The target here is a FAS1-like dehydratase domain-containing protein from Bacillaceae, and the sequence shown may be only one domain of it. The starting design is a small single-chain minibinder that sits edge-on: one of its strands lines up beside a target strand, and a second patch, near the end of the binder chain, rests on a target helix and the loop after it. Every structure and every outcome below comes from computation; nothing was measured in a lab.

Target sequence: MIKAGFITDTVAINVTREHVRKYAEAIGEENPIFHSLEAARNAGYANLVLPATYPTLFWQKIEIPWLKNQSPLIQTEQVFEYLEALVANQTYMCQITVLNVRQKERKLFSKNELRINRDGRTVATSNTTLMLVLE

Starting binder sequence: MKDKYLNGYLILEIKYKDGRSKYITGPVTSEEDIEKALERAKELLKKNPKSVTLRVVYKAEDGKNRKVKIEKFEN

This is the structural model for those sequences.
């Protein structure tokens, strides 16, 4: 049974420039900092900047044991918070924690947080609530 | 009801004066969702961030391209 405090393994994630560009193109994001290394560096970044919603893809790279063989639905909006921008070719240490679990009738709701760390400190988070229908 | 909101979504971007930022995303299925997001943006602005920007992304009529509407509010 899923419980508050459940935590995944930590996963190293590094995003290539090619993947950043393809994602930015797919979502219609045209700011040069997502496409041009020169533009990103002129703006003060070490590399292409990941678009703000990119961490949605990080969730797919992290095995979540308690959701295995489940079909969860996103119940609420997704929330992303940044202390600093994420950039291409930087390794981030990423982990998902269950913050809260509640049940209403046959529906189970978990609040989950993706924590994105660089050099031992958290630089960004992504939060969402998932819903599962109990059998 | 028009198909332009099929697979539509919105992003509320809040930039804070200390350099942090926050992004809130959700689906858009009607003009009512956009109106509620605008009301929320105005409420967020009362907490004195540097800016709040609402971006709405939806499917163009040709089914291939995407369109973006942007509303920005600054303190």
């Amino acid at each position: 049974m899923i419980k508050a405090g459940f935590i995944t393994d930590t996963v190293a994630i590094n995003v290539t420039r090619e993947h950043v560009r393809k994602y930015a193109e797919a979502i219609g994001e045209e700011n040069p900092i997502f496409h041009s290394l020169e533009a990103a560096r002129n703006a003060g970044y070490a590399n292409l900047v990941l678009p703000a919603t990119y961490p949605t893809l990080f969730w797919q790279k992290i095995e979540i044991p308690w959701l295995k063989n489940q079909s969860p639905l996103i119940q609420t909006e997704q929330v992303f918070e940044y202390l600093e921008a994420l950039v291409a070719n930087q390794t981030y240490m990423c982990q998902i924690t269950v913050l809260n679990v509640r049940q209403k009738e046959r529906k189970l709701f978990s609040k989950n947080e993706l924590r994105i760390n660089r050099d031992g400190r958290t630089v960004a988070t992504s939060n969402t609530t998932l819903m599962l229908v109990l059998e | 009801m028009k198909d332009k909101y099929l697979n539509g979504y919105l992003i509320l971007e809040i930039k804070y004066k200390d350099g942090r930022s926050k992004y809130i995303t959700g689906p858009v299925t009607s003009e009512e969702d956009i109106e509620k997001a605008l009301e929320r943006a105005k409420e967020l602005l009362k907490k004195n961030p540097k800016s709040v920007t609402l971006r709405v992304v939806y499917k163009a009529e040709d089914g291939k391209n995407r369109k973006v509407k942007i509303e920005k509010f600054e303190n």

The core of the contact is the binder's strand 2, residues 20 to 25, running antiparallel to target residues 78 to 82. The backbones of binder S21, Y23 and T25 hydrogen-bond with the backbones of target Y82, F80 and Q78. Between them, the side chains do varied work. Binder Y23 lies on target A52, F80 and Y82, K22 on V79 and E81, I24 on E77 and V79, R20 on L83, and T25 on F80. From helix 1, binder R40 forms a salt bridge with target E77. In strand 4, binder R66 packs against target A26 and I27, and its side chain hydrogen-bonds to the backbone of A26.

Each step below tries one or two swaps on the template, meaning the best design so far.

Step 1 is K67I, in strand 4 of the binder. It is predicted to bind better than the starting design, so it becomes the template. Neither the lysine nor the isoleucine has a steady target contact. Nearby, binder N65 now rests on target I27, while R66 loses its hydrogen bond to the backbone of A26. That is a mixed exchange, and it doesn't clearly explain the gain.

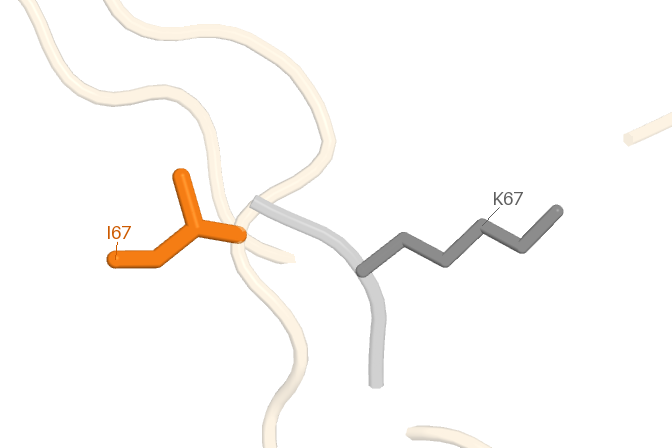
K67I, with the old side chain in gray and the new one in orange, the old binder laid onto the new pose; target residues are blue in these close-ups, but none is close enough to be drawn here. Each close-up shows one of several predicted models, with close polar atoms joined by dashes; the text counts only contacts that most of the models share.

Step 2 tries D3E, in a loop near the start of the binder. It scores level with the template, which stays as it was. The swap keeps the negative charge and adds a little length, and neither side chain reaches the target, so there is little reason to expect a shift.

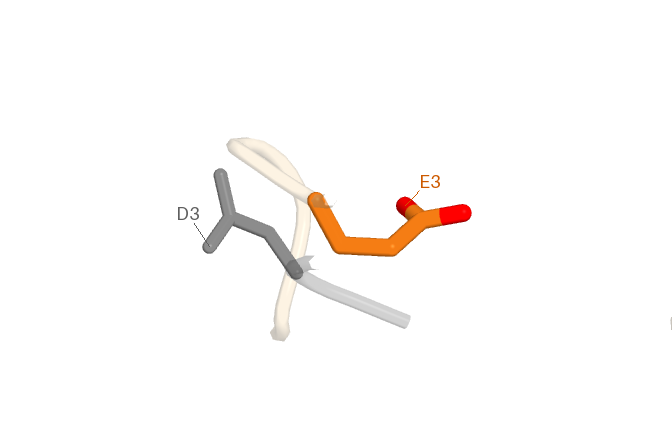
D3E, old and new side chains; no target residue is close enough to be drawn.

Step 3 is K22Y, in the middle of the pairing strand. It scores below the template and is not kept. The lysine lies along target V79 and E81. The tyrosine still packs on E81 and gains a hydrogen bond to it, but lets go of V79. A likely reason for the drop is that tyrosine has no positive charge to offer the acidic E81.

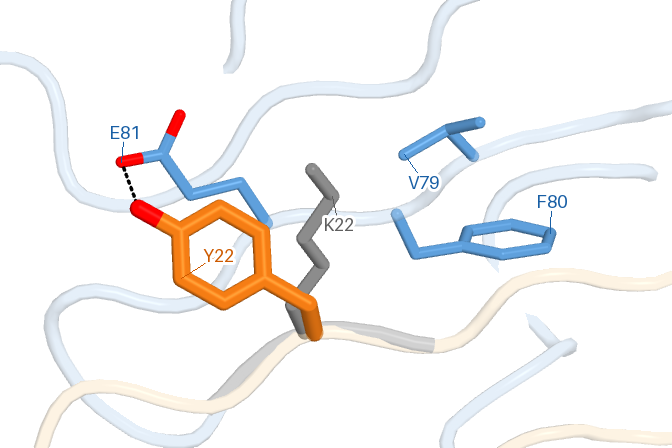
K22Y beside target residues V79, F80 and E81.

Step 4 pairs V28I, at the far end of strand 2, with R40Y on helix 1. Together they are expected to reduce affinity, and the template stands. Position 28 has no steady target contact before or after. At position 40, the arginine's salt bridge with target E77 disappears and the tyrosine finds nothing steady in its place. Losing that charge pairing may well be the cause, though the two swaps were not tested apart.

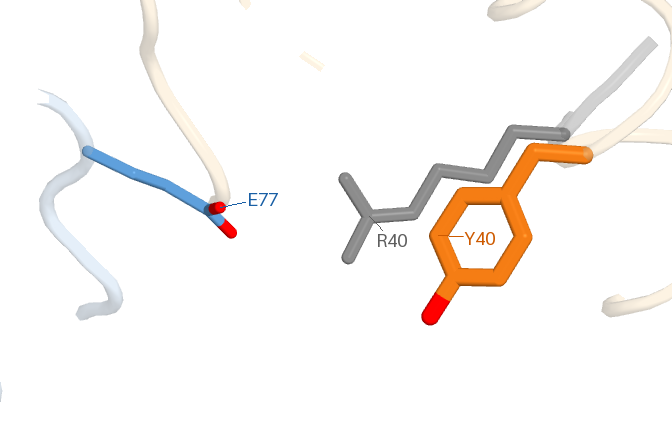
R40Y beside target residue E77.

Step 5 combines P27V, also in strand 2, with R40S. This pair is predicted to bind worse too, so the template is unchanged. Residue 27 doesn't steadily touch the target in either form. Serine is short and uncharged, and the salt bridge to target E77 is gone again. Binder T25 also loses its packing on F80. The missing charge is again a plausible reason, but P27V could be contributing.

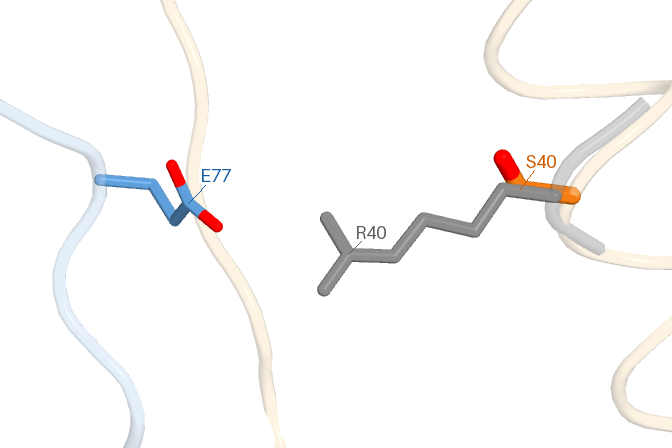
R40S beside target residue E77.

Step 6 is a single swap, Y23L, at the center of the pairing strand. It scores below the template and is dropped. The leucine keeps the backbone hydrogen bond with target F80 and still packs on A52 and F80, but no longer reaches Y82. Leucine is greasy enough for this spot, yet it is smaller and has no aromatic ring to set against the target's two, which probably accounts for the loss.

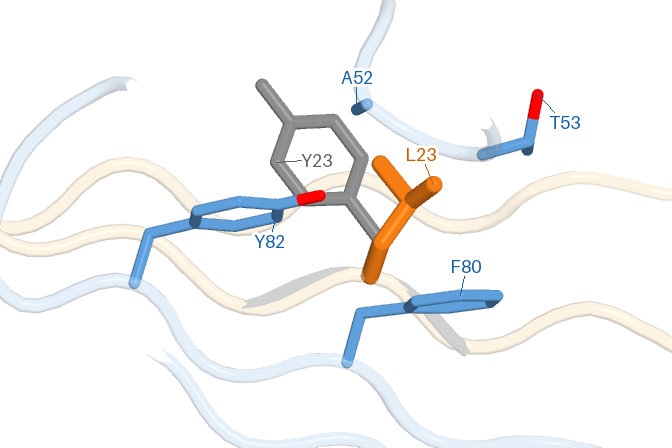
Y23L beside target residues A52, T53, F80 and Y82.

Step 7 brings S21N and I24L together, both in strand 2. The pair scores far below the template, which stays. Binder N21 keeps the backbone pairing with target Y82, L24 holds V79 but loses E77, and N65 even picks up a side-chain hydrogen bond to the backbone of A26. These contacts don't account for so large a drop, and nothing here says which swap is responsible.

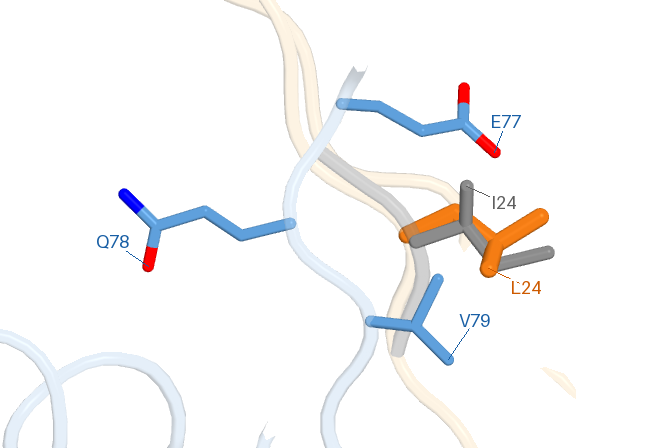
I24L beside target residues E77, Q78 and V79.

Step 8 joins K15L, in strand 1, with N65H, in strand 4. The pair is expected to enhance affinity, and both swaps go into the template. Residue 15 has no steady contact with the target as lysine or as leucine. Residue 65 rests on target I27 either way. Histidine's ring offers more surface than asparagine for that greasy neighbor, which may help, but the swaps came together and the credit can't be divided.

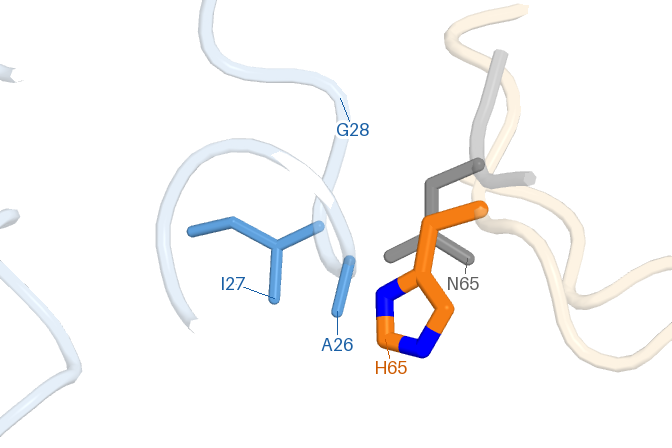
N65H beside target residues A26, I27 and G28.

Step 9 is K69E, further along strand 4. It scores above the template and is carried forward. The swap reverses a charge at a position that doesn't steadily touch the target in either form. The changes appear elsewhere: the side chains of binder T25 and H65 now hydrogen-bond to the backbones of target Q78 and A26, and V57 packs on I27. Those added contacts fit the better prediction, but how a change at residue 69 would bring them about isn't clear.

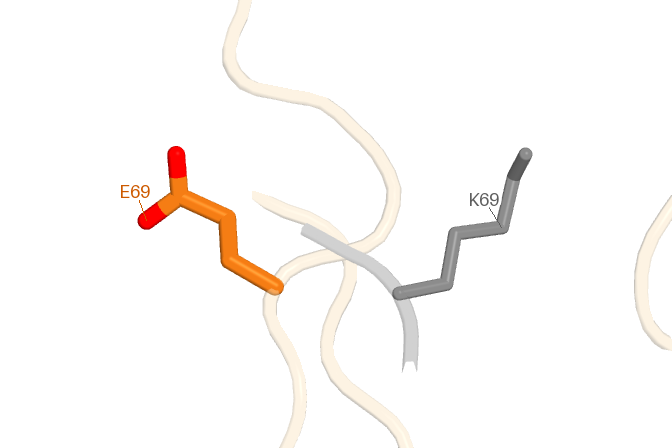
K69E, the old binder laid onto the new pose; no target residue is close enough to be drawn.

Step 10 tries Y9L, in strand 1, with H65R. The result is about even with the template, so neither swap is kept. Binder Y9 only grazes target Y23, I27 and T53, and the leucine grazes T53 alone. Arginine at 65 keeps the hydrogen bond to the backbone of A26 and the packing on I27, and adds packing on A26. Position 65 seems able to do its job with either side chain, which would fit the flat outcome.

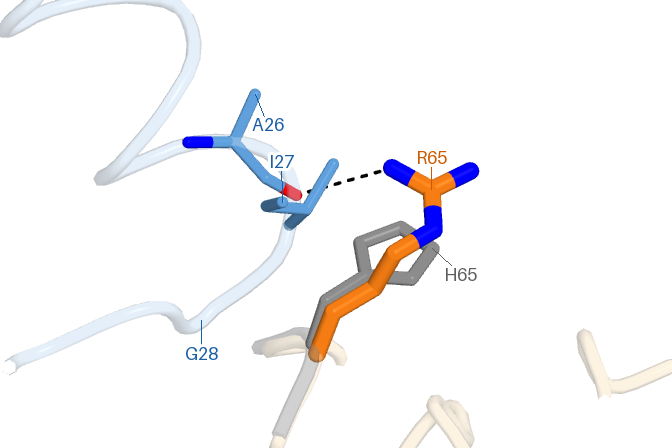
H65R beside target residues A26, I27 and G28.

Step 11 returns to Y23L, this time with V57Y in strand 3. The combination is predicted to bind worse, and the template remains. As before, L23 loses target Y82 while keeping A52, F80 and the backbone pairing. Y57 still packs on I27, and binder R55 gains a salt bridge with E29. Against that, I24 loses V79, H65 loses its hydrogen bond to A26, and I67 loses G28. Y23L also scored lower by itself, so it is a likely contributor; the effect of V57Y remains unknown.

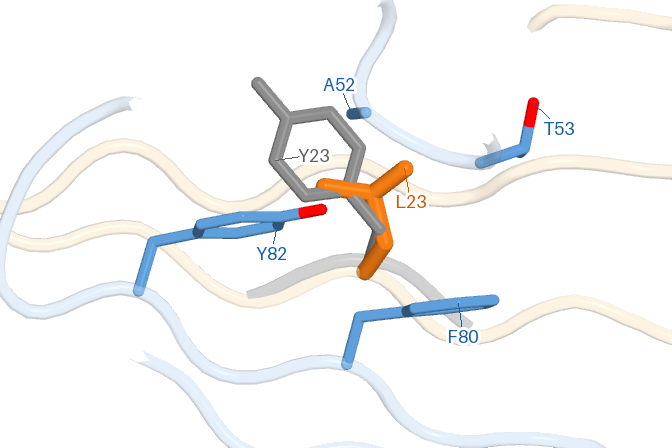
Y23L, from the pair with V57Y, beside target residues A52, T53, F80 and Y82.

Step 12 is I24V, alone. It scores about the same as the template, which is retained. Valine is slightly smaller than isoleucine but just as greasy, and it still packs on both target E77 and V79. With the contacts preserved, a flat result makes sense.

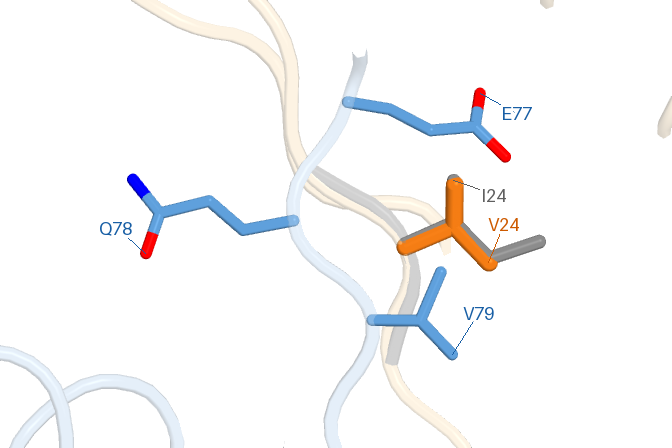
I24V beside target residues E77, Q78 and V79.

Step 13 swaps R20V, at the start of the pairing strand. There is no real predicted change, and the template stays. The arginine packs on target L83; the valine does too, and adds E81. Meanwhile, neighboring K22 loses its packing on E81. The greasy contact with L83 survives without the charge, which may be why little changes.

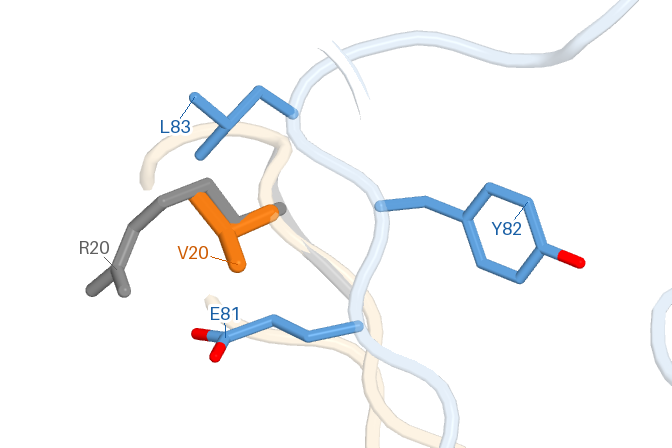
R20V beside target residues E81, Y82 and L83.

Step 14 puts in two acids, Y23D and I67D. The pair scores far below the template and is rejected. In the template, Y23 covers target A52, F80 and Y82, while I67 now sits against G28 and E29. With both aspartates in place, the model no longer settles on a trustworthy binding arrangement, so there are no new contacts to interpret. A charged side chain is a poor match for the aromatic pair F80 and Y82, and another acid beside E29 would be expected to repel it. The two effects can't be separated.

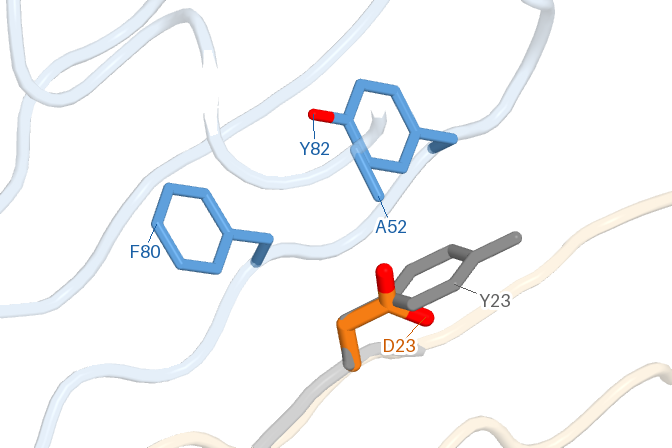
Y23D beside target residues A52, F80 and Y82.

Step 15 is R20K, a gentler change at position 20. It comes out level with the template and is not adopted. Lysine keeps the positive charge and the packing on target L83, so the interface is essentially the same.

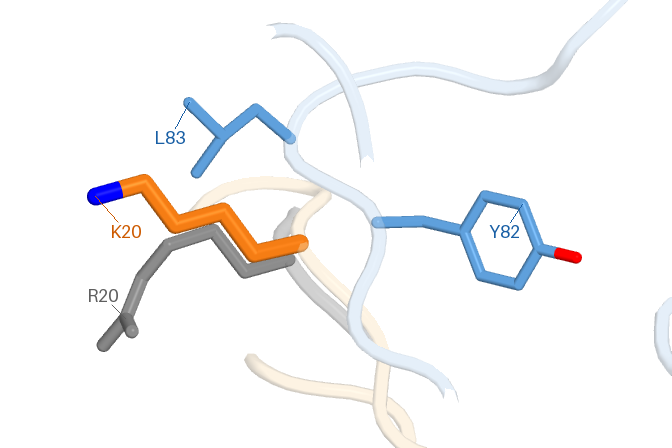
R20K beside target residues Y82 and L83.

Step 16 is I67M, in strand 4. Its predicted binding is much like the template's, so isoleucine stays. Methionine trades target G28 for I27 and holds on to E29. One greasy side chain replaces another with a similar amount of contact, which would explain the lack of movement.

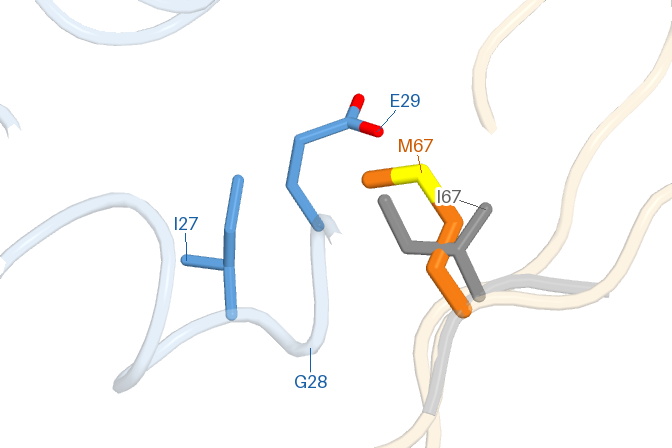
I67M beside target residues I27, G28 and E29.

Step 17 is T25M, near the end of the pairing strand. It neither gains nor loses noticeably in the predictions, and threonine stays. Methionine keeps the backbone pairing with target Q78 and the packing on F80, and adds packing on T53 and Q78. It gives up the threonine side chain's hydrogen bond to the backbone of Q78. Extra greasy contact may be offsetting that lost polar one.

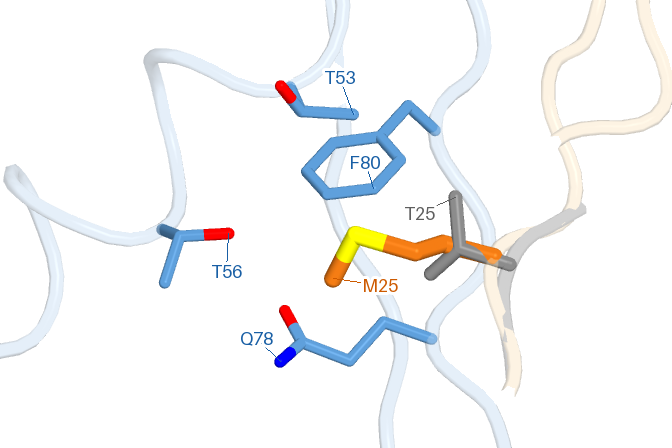
T25M beside target residues T53, T56, Q78 and F80.

The best design overall is therefore the template from step 9, carrying K15L, N65H, K67I and K69E. It is predicted to bind far better than the starting design, with a confidently modelled interface.

Best binder sequence: MKDKYLNGYLILEILYKDGRSKYITGPVTSEEDIEKALERAKELLKKNPKSVTLRVVYKAEDGKHRIVEIEKFEN

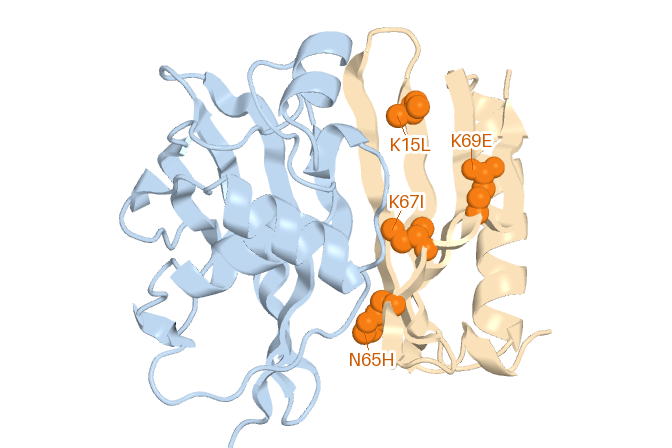
The whole complex, target in pale blue and binder in pale orange, with the side chains that differ from the start shown as orange spheres.

What this target seems to want is a strand laid along its residues 78 to 82, with side chains matched to each neighbor. The predictions favor a large aromatic at binder position 23, against target F80 and Y82: leucine there lowers the score, and aspartate was part of a pair that fared much worse. Position 22 favors lysine over tyrosine, beside acidic E81. Position 24 takes isoleucine or valine equally well; leucine was tried only within a poor pair, so it remains in doubt. Position 20 is tolerant, provided the side chain can still pack on L83, and position 25 accepts threonine or methionine.

Away from the strand, keeping arginine at position 40 to face target E77 looks wise, since both replacements came out worse, though each had a companion swap. Around target A26 to E29, position 65 works with histidine and apparently with arginine, and position 67 suits a greasy side chain such as isoleucine or methionine. Acids facing the aromatic pair or E29 are best avoided. Finally, K67I and K69E each helped the predictions without a steady contact of their own when introduced, so positions beyond the direct interface deserve testing too, even when the contacts can't say why they matter.